Tuning a nanobody against a snake venom phospholipase

The target is acidic phospholipase A2 from Deinagkistrodon acutus: SLIQFETLIMKVVKKSGMFWYSAYGCYCGWGGHGRPQDATDRCCFVHDCCYGKVTGCDPKMDSYTYSEENGDIVCGGDDPCKREICECDRVAAVCFRDNLDTYNSDTYWRYPTKNCQEEPDPC

The starting binder is a nanobody of 117 residues: QLQLVESGGGLVQAGGSMRLSCAASGSIGTYSTGWHRQAPGKQRELVAAIFLDLTDYDDSVKGRFTISRDNTKNTVYLQMNSLKVEDTAVYYCARVVLSSSGIVSYWGQGTQVTVSS

Co-folded model of the target and the binder:
Amino acid sequence: SLIQFETLIMKVVKKSGMFWYSAYGCYCGWGGHGRPQDATDRCCFVHDCCYGKVTGCDPKMDSYTYSEENGDIVCGGDDPCKREICECDRVAAVCFRDNLDTYNSDTYWRYPTKNCQEEPDPC
Amino acid sequence: QLQLVESGGGLVQAGGSMRLSCAASGSIGTYSTGWHRQAPGKQRELVAAIFLDLTDYDDSVKGRFTISRDNTKNTVYLQMNSLKVEDTAVYYCARVVLSSSGIVSYWGQGTQVTVSS
Repeated sequence: SLIQFETLIMKVVKKSGMFWYSAYGCYCGWGGHGRPQDATDRCCFVHDCCYGKVTGCDPKMDSYTYSEENGDIVCGGDDPCKREICECDRVAAVCFRDNLDTYNSDTYWRYPTKNCQEEPDPC
Repeated sequence: QLQLVESGGGLVQAGGSMRLSCAASGSIGTYSTGWHRQAPGKQRELVAAIFLDLTDYDDSVKGRFTISRDNTKNTVYLQMNSLKVEDTAVYYCARVVLSSSGIVSYWGQGTQVTVSS
């Protein structure tokens, strides 16, 4: 669920996803057009692609099962579809953390839609 | 419709303490609350955020500021201790609500905090 995605971002990145990743670049938040602009925006592009492959459950509303081991998120539970959502969210949170060094709110926060008109990469 | 009312700002001497409140009127769903500040000539910046029992603090305020929530009063607080002149700003409360139709943000009117040396 989106509640769990925010939770994973806060646990892994130590940043609020709603305030850091909800309106960033071409793909973070309400996204999906153009080319990803930097590494963080590419995290969101991949996450959007990951959600697009999910069928049979709702990435926004359905809750998944996970545990924490040595600071890592481990996806679990019996439902393969919900486990897929969890993996999408886990990978995105790790991606955000690993790319904090190039995160640039001055350039990419509330990035103008007109700059997202390039041909998108395939998922 | 959600309305946010900030209170608690004012003038305080450096080293002092102040508590800001952000009260919500109206329906409350699942949401994140953030305190932002904007000093003269500067961009608005996130100071602290709270979601459930998880918190995010800007490095400049860690150890001095504490964000907390009282769900019975629909209120989020920012306790500011060991205040510095550089903490002088207009402080804004924001809430971001998750819904099936997207992410909706609500902002308070802002409250002035002035720290004198």

The site is largely helical, with nonpolar target residues L2, I3, M10, M18 and F19 alongside a polar loop carrying K15 and S16. Binder F51 and L54, in CDR2, lie against the target's first helix, while binder H36, L46, A49, A94 and V96 surround target F19. Numbering runs sequentially along each chain and follows no antibody scheme.

None of these binders has been made or assayed, so structures and outcomes alike are predictions. Each mutant is built on and compared with the incumbent, the best design so far.

Problem 1. What does F51W/S100E do to the starting design? Solution. Predicted binding is about the same, so the start remains the incumbent. Tryptophan covers target I3, E6, M10 and M18, as phenylalanine does, and adds a hydrogen bond to target T7, which binder L54 stops touching. Position 100 in CDR3 only grazes the target either way. There seems to be room for a larger ring at 51, but no evident reward.

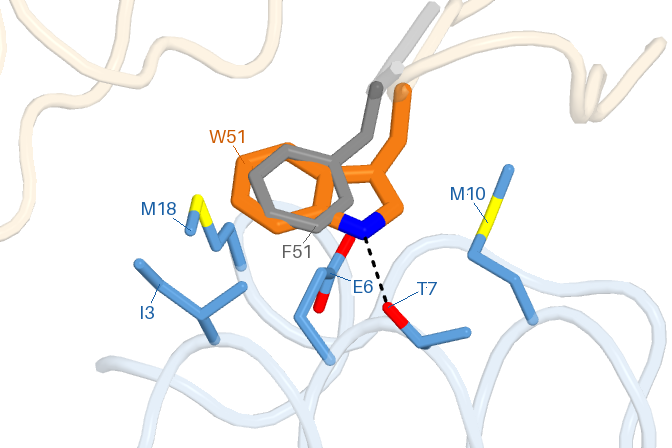
F51W beside target I3, E6, T7, M10 and M18, with the old side chain gray, the new one orange and target residues blue. Throughout, dashed lines are the polar contacts of just the one model drawn; a bond that most other predictions lack is treated as absent in the text.

Problem 2. How does D56A/S105I fare? Solution. The modelled interaction gets far weaker. In CDR2, alanine still touches target K15 but cannot make aspartate's hydrogen bond to the backbone of target S16. I105 in CDR3 merely brushes target W109 and R110. Giving up a bond for a side chain too short to reach anything new may be costly, though either mutation could be responsible.

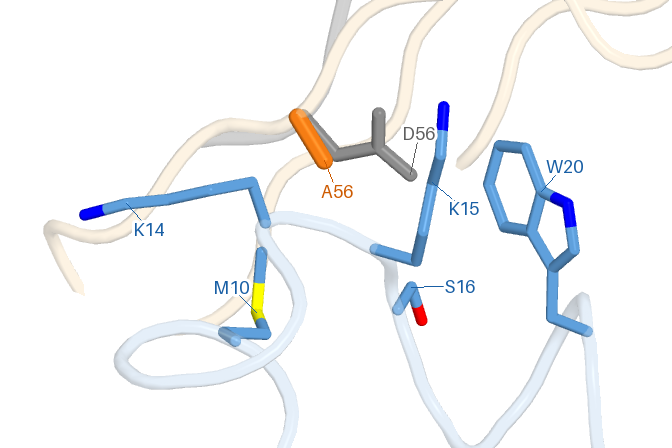
D56A with target K15, S16 and their neighbours.

Problem 3. What follows from adding a hydroxyl with F51Y? Solution. A large predicted loss follows. Tyrosine hydrogen-bonds to the backbone of target I3 but no longer packs against I3 or M10, and binder L54 leaves target K11. A new salt bridge between binder D56 and target K15 does not compensate. Accommodating the hydroxyl plausibly pulls the ring out of its nonpolar seat.

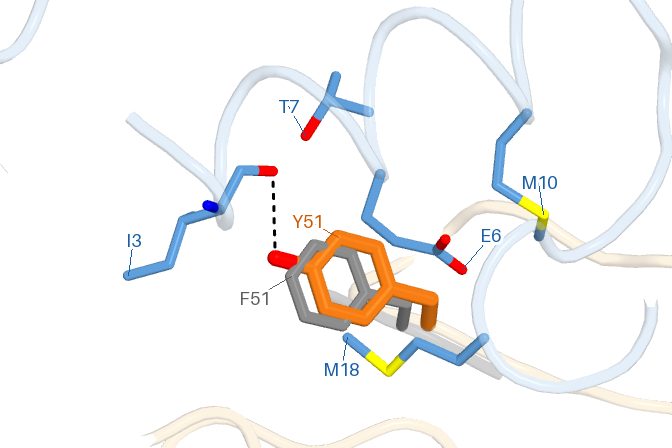
F51Y among target I3, E6, T7, M10 and M18.

Problem 4. Where does F51L/D56E stand? Solution. It is a far poorer predicted binder. Leucine touches target E6, T7 and M10 but misses I3 and M18. Glutamate keeps the bond to target S16 and reaches on to bond with target W20. Since position 56 keeps its partners, suspicion falls on the missing ring at 51, although the pair does not separate the two.

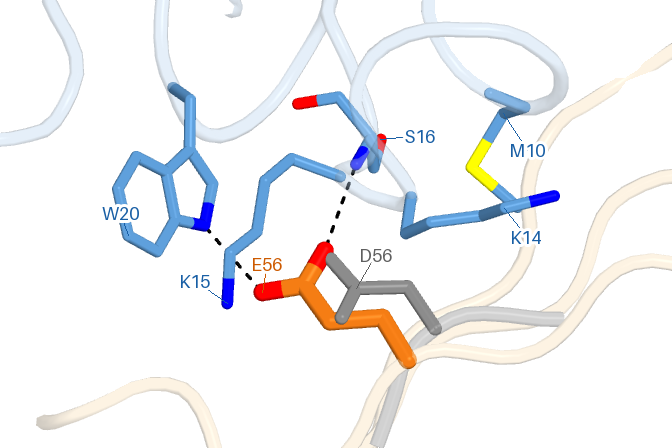
D56E near target K15, S16 and W20.

Problem 5. What happens in CDR3 with A94M/L98D? Solution. The predicted loss is large. Methionine keeps alanine's contact with target F19, whereas aspartate retains only L2 of the target's L2, I3 and M18 patch. A carboxylate is costly to strip of water against nonpolar side chains, which may explain the result, but the added bulk at 94 could also contribute.

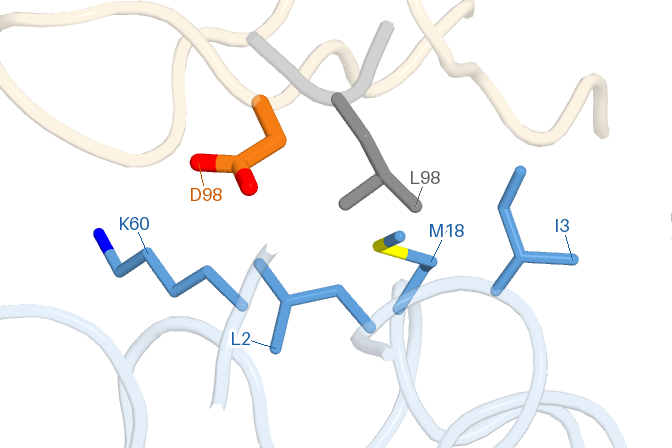
L98D with target L2, I3, M18 and K60.

Problem 6. And in CDR2, with A49Y/L54Q? Solution. This is a much poorer predicted binder, and it cannot be placed reliably on the target, so its contacts are unknown. In the incumbent, A49 sits against target F19 and L54 against target T7, M10 and K11. Tyrosine might crowd the first spot and glutamine might be too polar for the second, but both ideas are conjecture.

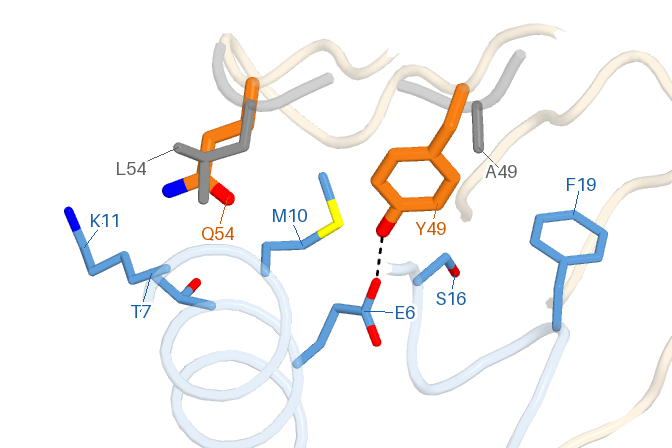
A49Y/L54Q with target T7, M10, K11 and F19.

Problem 7. What comes of trimming a CDR3 side chain with V96A? Solution. The modelled interaction gets stronger, and this mutant replaces the starting design as the incumbent. Alanine touches target M18 and F19, just as valine does, so the contacts alone do not explain the gain. Perhaps the smaller side chain lets these bulky target residues settle with less strain.

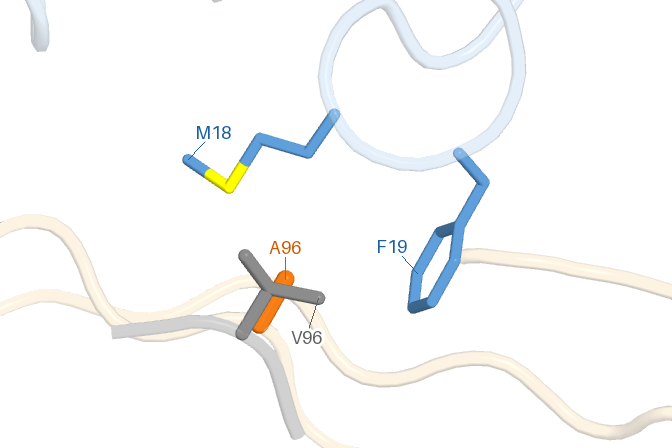
V96A against target M18 and F19.

Problem 8. How does T30N compare with the new incumbent? Solution. The two are about level in predicted binding, and the mutation is not kept. In CDR1, asparagine rests on target I3 as threonine does, so one small polar residue seems to stand in for another. Binder S32 gains a hydrogen bond to target S16, to no clear benefit.

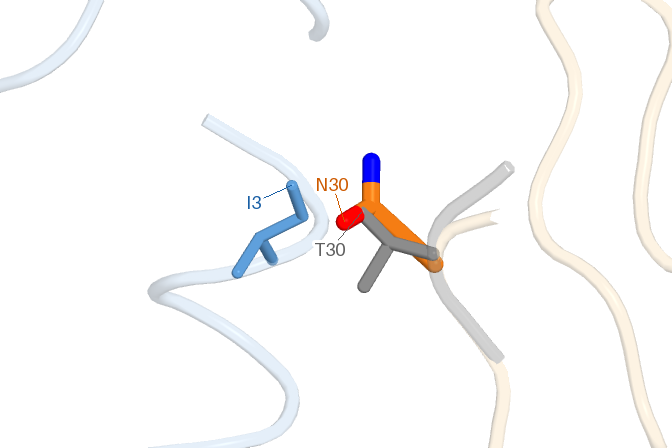
T30N beside target I3.

Problem 9. What is the effect of D56V/I103V? Solution. It brings a predicted gain, and both mutations join V96A in the incumbent. V56 gives up the bond to target S16 but lies against target M10, K14 and K15, where methionine and the hydrocarbon stems of the lysines can suit a nonpolar partner. In CDR3, V103 keeps isoleucine's contact with target M18 and adds S22. Binder A49 loses touch with target F19. Either mutation could supply the gain.

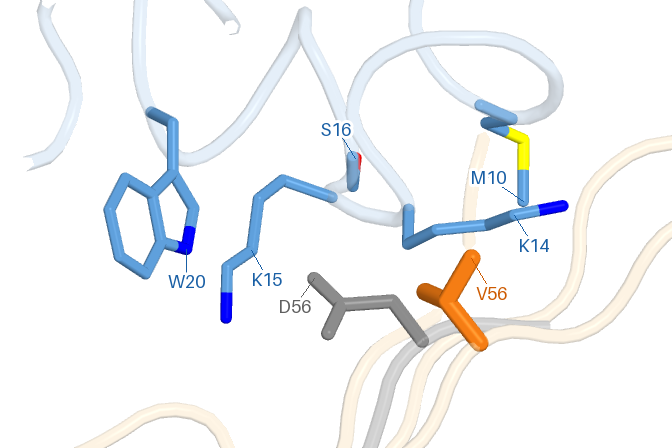
D56V among target M10, K14, K15, S16 and W20.

Problem 10. Does removing a methyl group with T33S matter? Solution. The modelled interaction hardly changes, and the incumbent stays. Both threonine and serine at this CDR1 position only skim target F19, so the methyl probably does little at the interface. Binder A49 regains its contact with target F19 without a noticeable return.

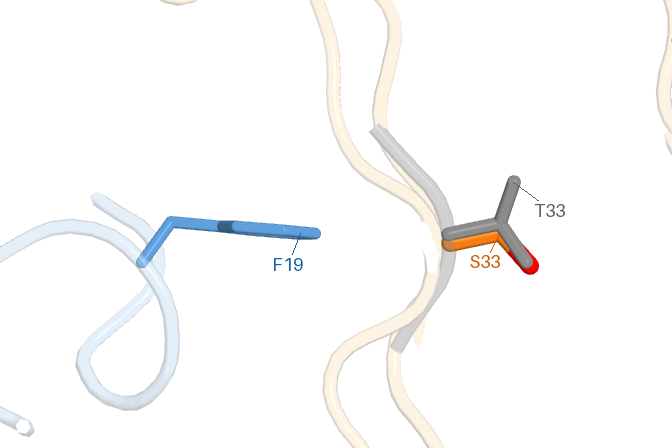
T33S near target F19.

Problem 11. What does F51Q/T55Y yield? Solution. It yields a large predicted loss, and the binder shifts on the target. Glutamine hydrogen-bonds to target T7 and the I3 backbone but abandons E6, M10 and M18. Position 55 goes from grazing target M10 to having no stable partner, and binder A94 and A96 come away from target F19. Loss of the ring is the likelier cause, in keeping with mutant 4.

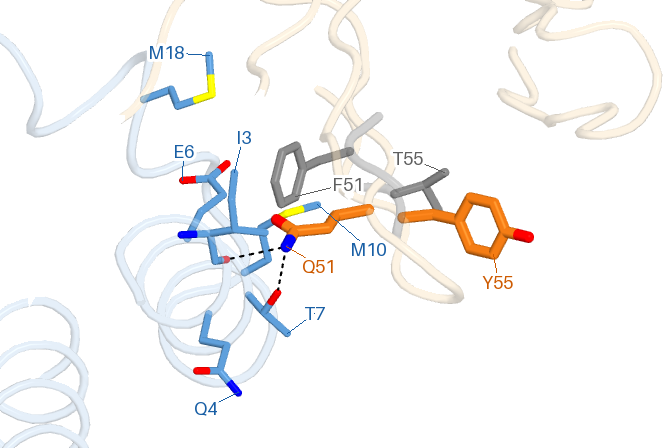
F51Q/T55Y with target I3, E6, T7, M10 and M18.

Problem 12. What if aspartate returns, in T33S/V56D? Solution. Predicted binding holds steady, and the incumbent is retained. D56 trades valine's contact with target M10 for hydrogen bonds to target W20 and the S16 backbone. As T33S alone is neutral, polar bonding and nonpolar packing look comparable here. That hints that I103V matters in mutant 9, though it is not tested alone.

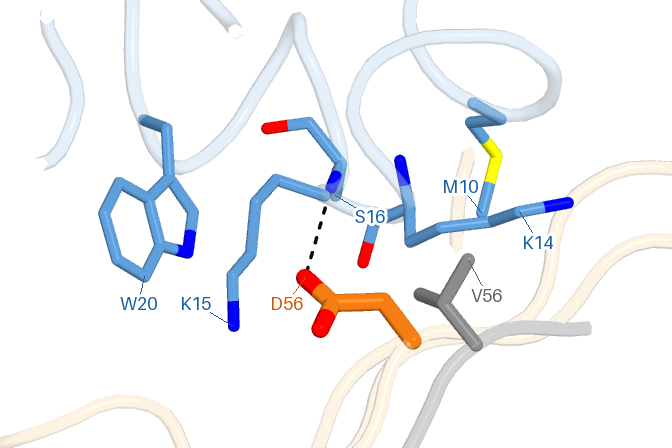
V56D among target M10, K14, K15, S16 and W20.

Problem 13. How do two asparagines in CDR1, T30N/T33N, perform? Solution. The modelled interaction gets weaker. N30 still meets target I3, N33 still only skims target F19, and the backbone of binder G102 even gains a hydrogen bond to target W30. These contacts do not account for the loss. The earlier neutrality of T30N casts some suspicion on T33N, but that comparison involves a different incumbent.

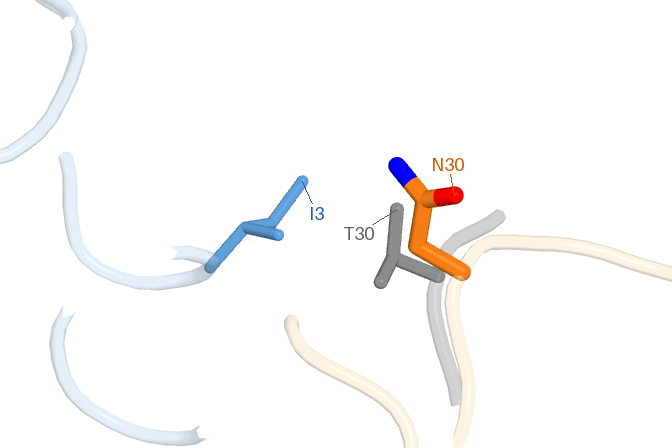
T30N with target I3.

Problem 14. What does L98I/S101G change? Solution. There is no clear predicted gain or loss, so neither mutation is adopted. In this incumbent L98 touches target L2 and M18, and isoleucine keeps both while adding I3. Position 101 stays at the fringe of target W30 with or without a side chain. The nonpolar patch appears to accept either isomer at 98.

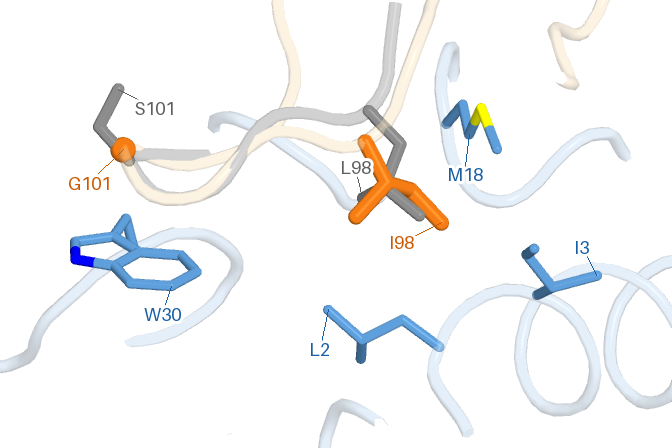
L98I/S101G with target L2, I3, M18 and W30.

Problem 15. How does T30M/L54T turn out? Solution. It is a far poorer predicted binder. Methionine fails to hold threonine's contact with target I3, and the shorter T54 keeps target M10 but loses T7 and K11. Binder L46 also leaves target F19. New hydrogen bonds from binder S32 to target E6 and S16 do not rescue it. Thinner packing along the first helix is a likely cause, with neither mutation isolated.

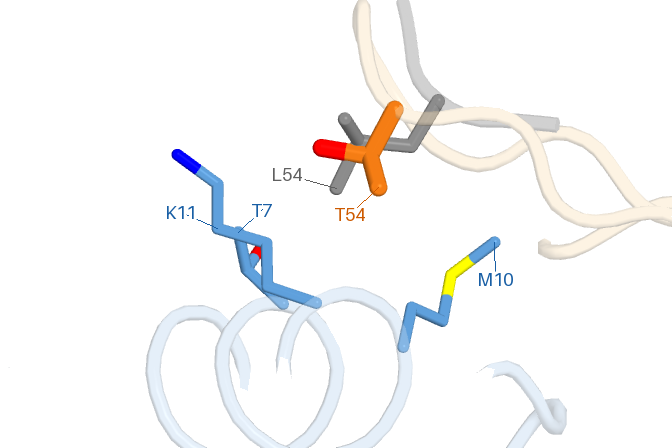
L54T beside target T7, M10 and K11.

Problem 16. What about the longer acid, in T33S/V56E? Solution. The prediction is roughly a tie, leaving the incumbent in place. Glutamate loses valine's contacts with target M10 and K14, keeps K15, and hydrogen-bonds to W20 and the S16 backbone. This resembles the exchange made by aspartate, and it strengthens the inference that F51L drives the loss in mutant 4.

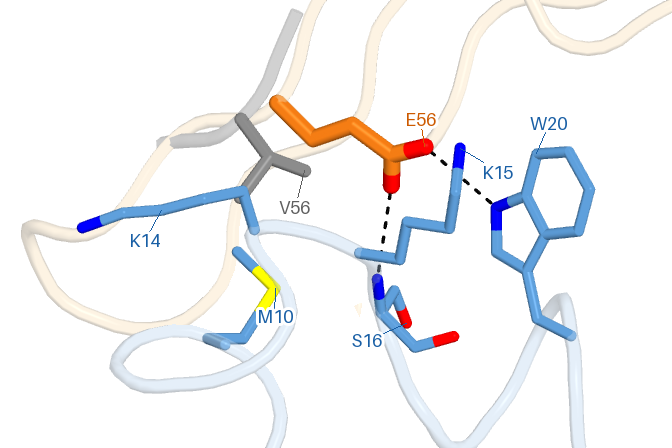
V56E among target M10, K14, K15, S16 and W20.

Problem 17. What results from S32A/T33S? Solution. A slight predicted gain results, and both mutations enter the incumbent. A32 lies against target M18 as serine does, and S33 remains marginal to target F19. Because T33S alone is neutral on the same background, S32A is the likelier contributor. The contacts are unchanged, but a methyl group may suit the methionine a little better than a polar side chain does.

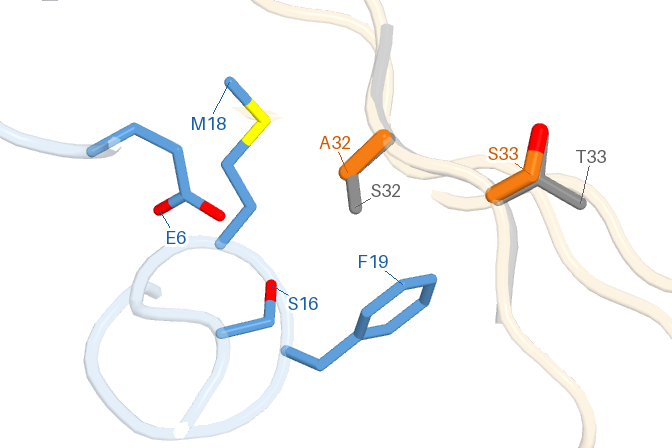
S32A/T33S with target E6, S16, M18 and F19.

Problem 18. Where does F51Y/A96V land? Solution. The predicted loss is large, and no trustworthy binding arrangement emerges. In the incumbent, F51 spans target I3, E6, M10 and M18, while A96 meets target M18 and F19. There are no new contacts to interpret, but the result agrees with mutants 3 and 7, which separately favor phenylalanine and alanine at these positions.

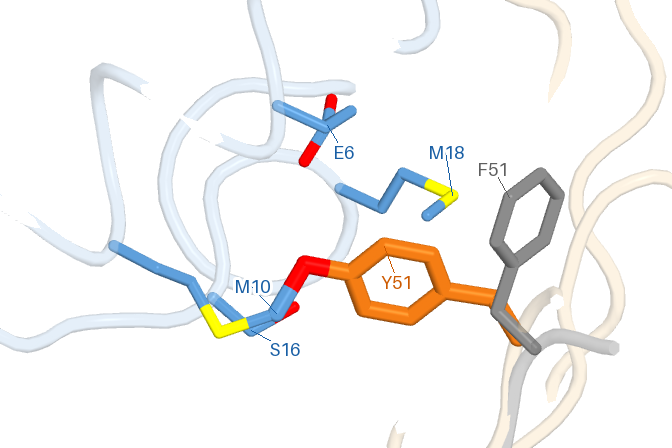
F51Y with target E6, M10, S16 and M18, the old binder laid onto the new pose.

Problem 19. What does T30N do on the present incumbent? Solution. The modelled interaction gets slightly weaker, so threonine stays. Asparagine still touches target I3, but elsewhere the binder's framework residue Q43 loses a hydrogen bond to target D106. That may account for the small cost, though the local contacts do not show how the two are linked.

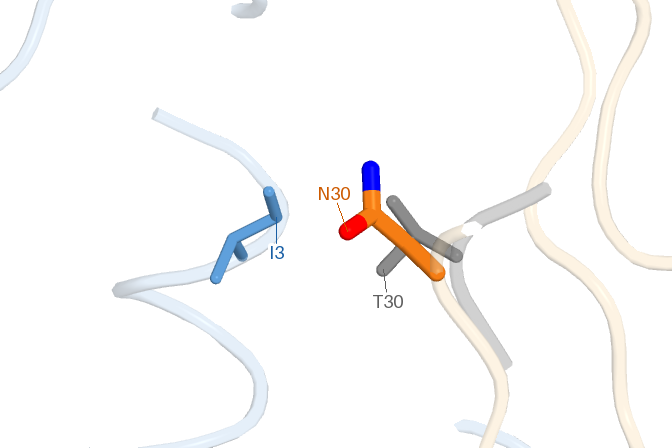
T30N next to target I3.

The best design is mutant 17, which carries S32A/T33S/D56V/V96A/I103V and is a far better predicted binder than the start, with a confidently modelled interface: QLQLVESGGGLVQAGGSMRLSCAASGSIGTYASGWHRQAPGKQRELVAAIFLDLTVYDDSVKGRFTISRDNTKNTVYLQMNSLKVEDTAVYYCARAVLSSSGVVSYWGQGTQVTVSS

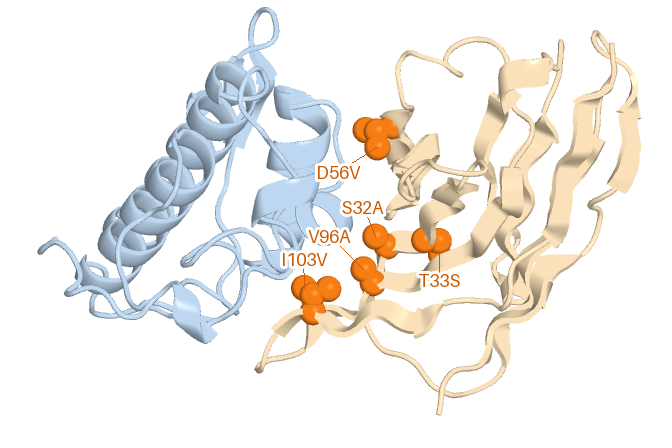
The whole final complex, with the target pale blue, the binder pale orange and the side chains that differ from the start as orange spheres.

What, then, does this target want from a binder? The predictions favor close, mostly nonpolar packing along its first helix. Binder position 51 does best with phenylalanine or tryptophan spanning target I3, E6, M10 and M18. Alongside it, the favored designs keep leucine at 54 against target T7, M10 and K11, threonine at 30 against target I3, and leucine or isoleucine at 98 against target L2.

Around target M18 and F19, the predictions lean toward small binder side chains: alanine at 96 most clearly, alanine at 32 slightly, and possibly valine at 103. Binder H36, L46, A49 and A94 complete the seat for target F19. Binder position 56 is more permissive, taking either valine for packing or an acid for hydrogen bonds to target S16 and W20.

The clearest thing to avoid is tyrosine at binder position 51. Paired mutations also argue, less decisively, against a nonaromatic residue there, bulk at 49 or 94, a polar residue at 54 and a charge at 98. Throughout, added hydrogen bonds bring no predicted gain by themselves, so the predictions favor preserving the packing first.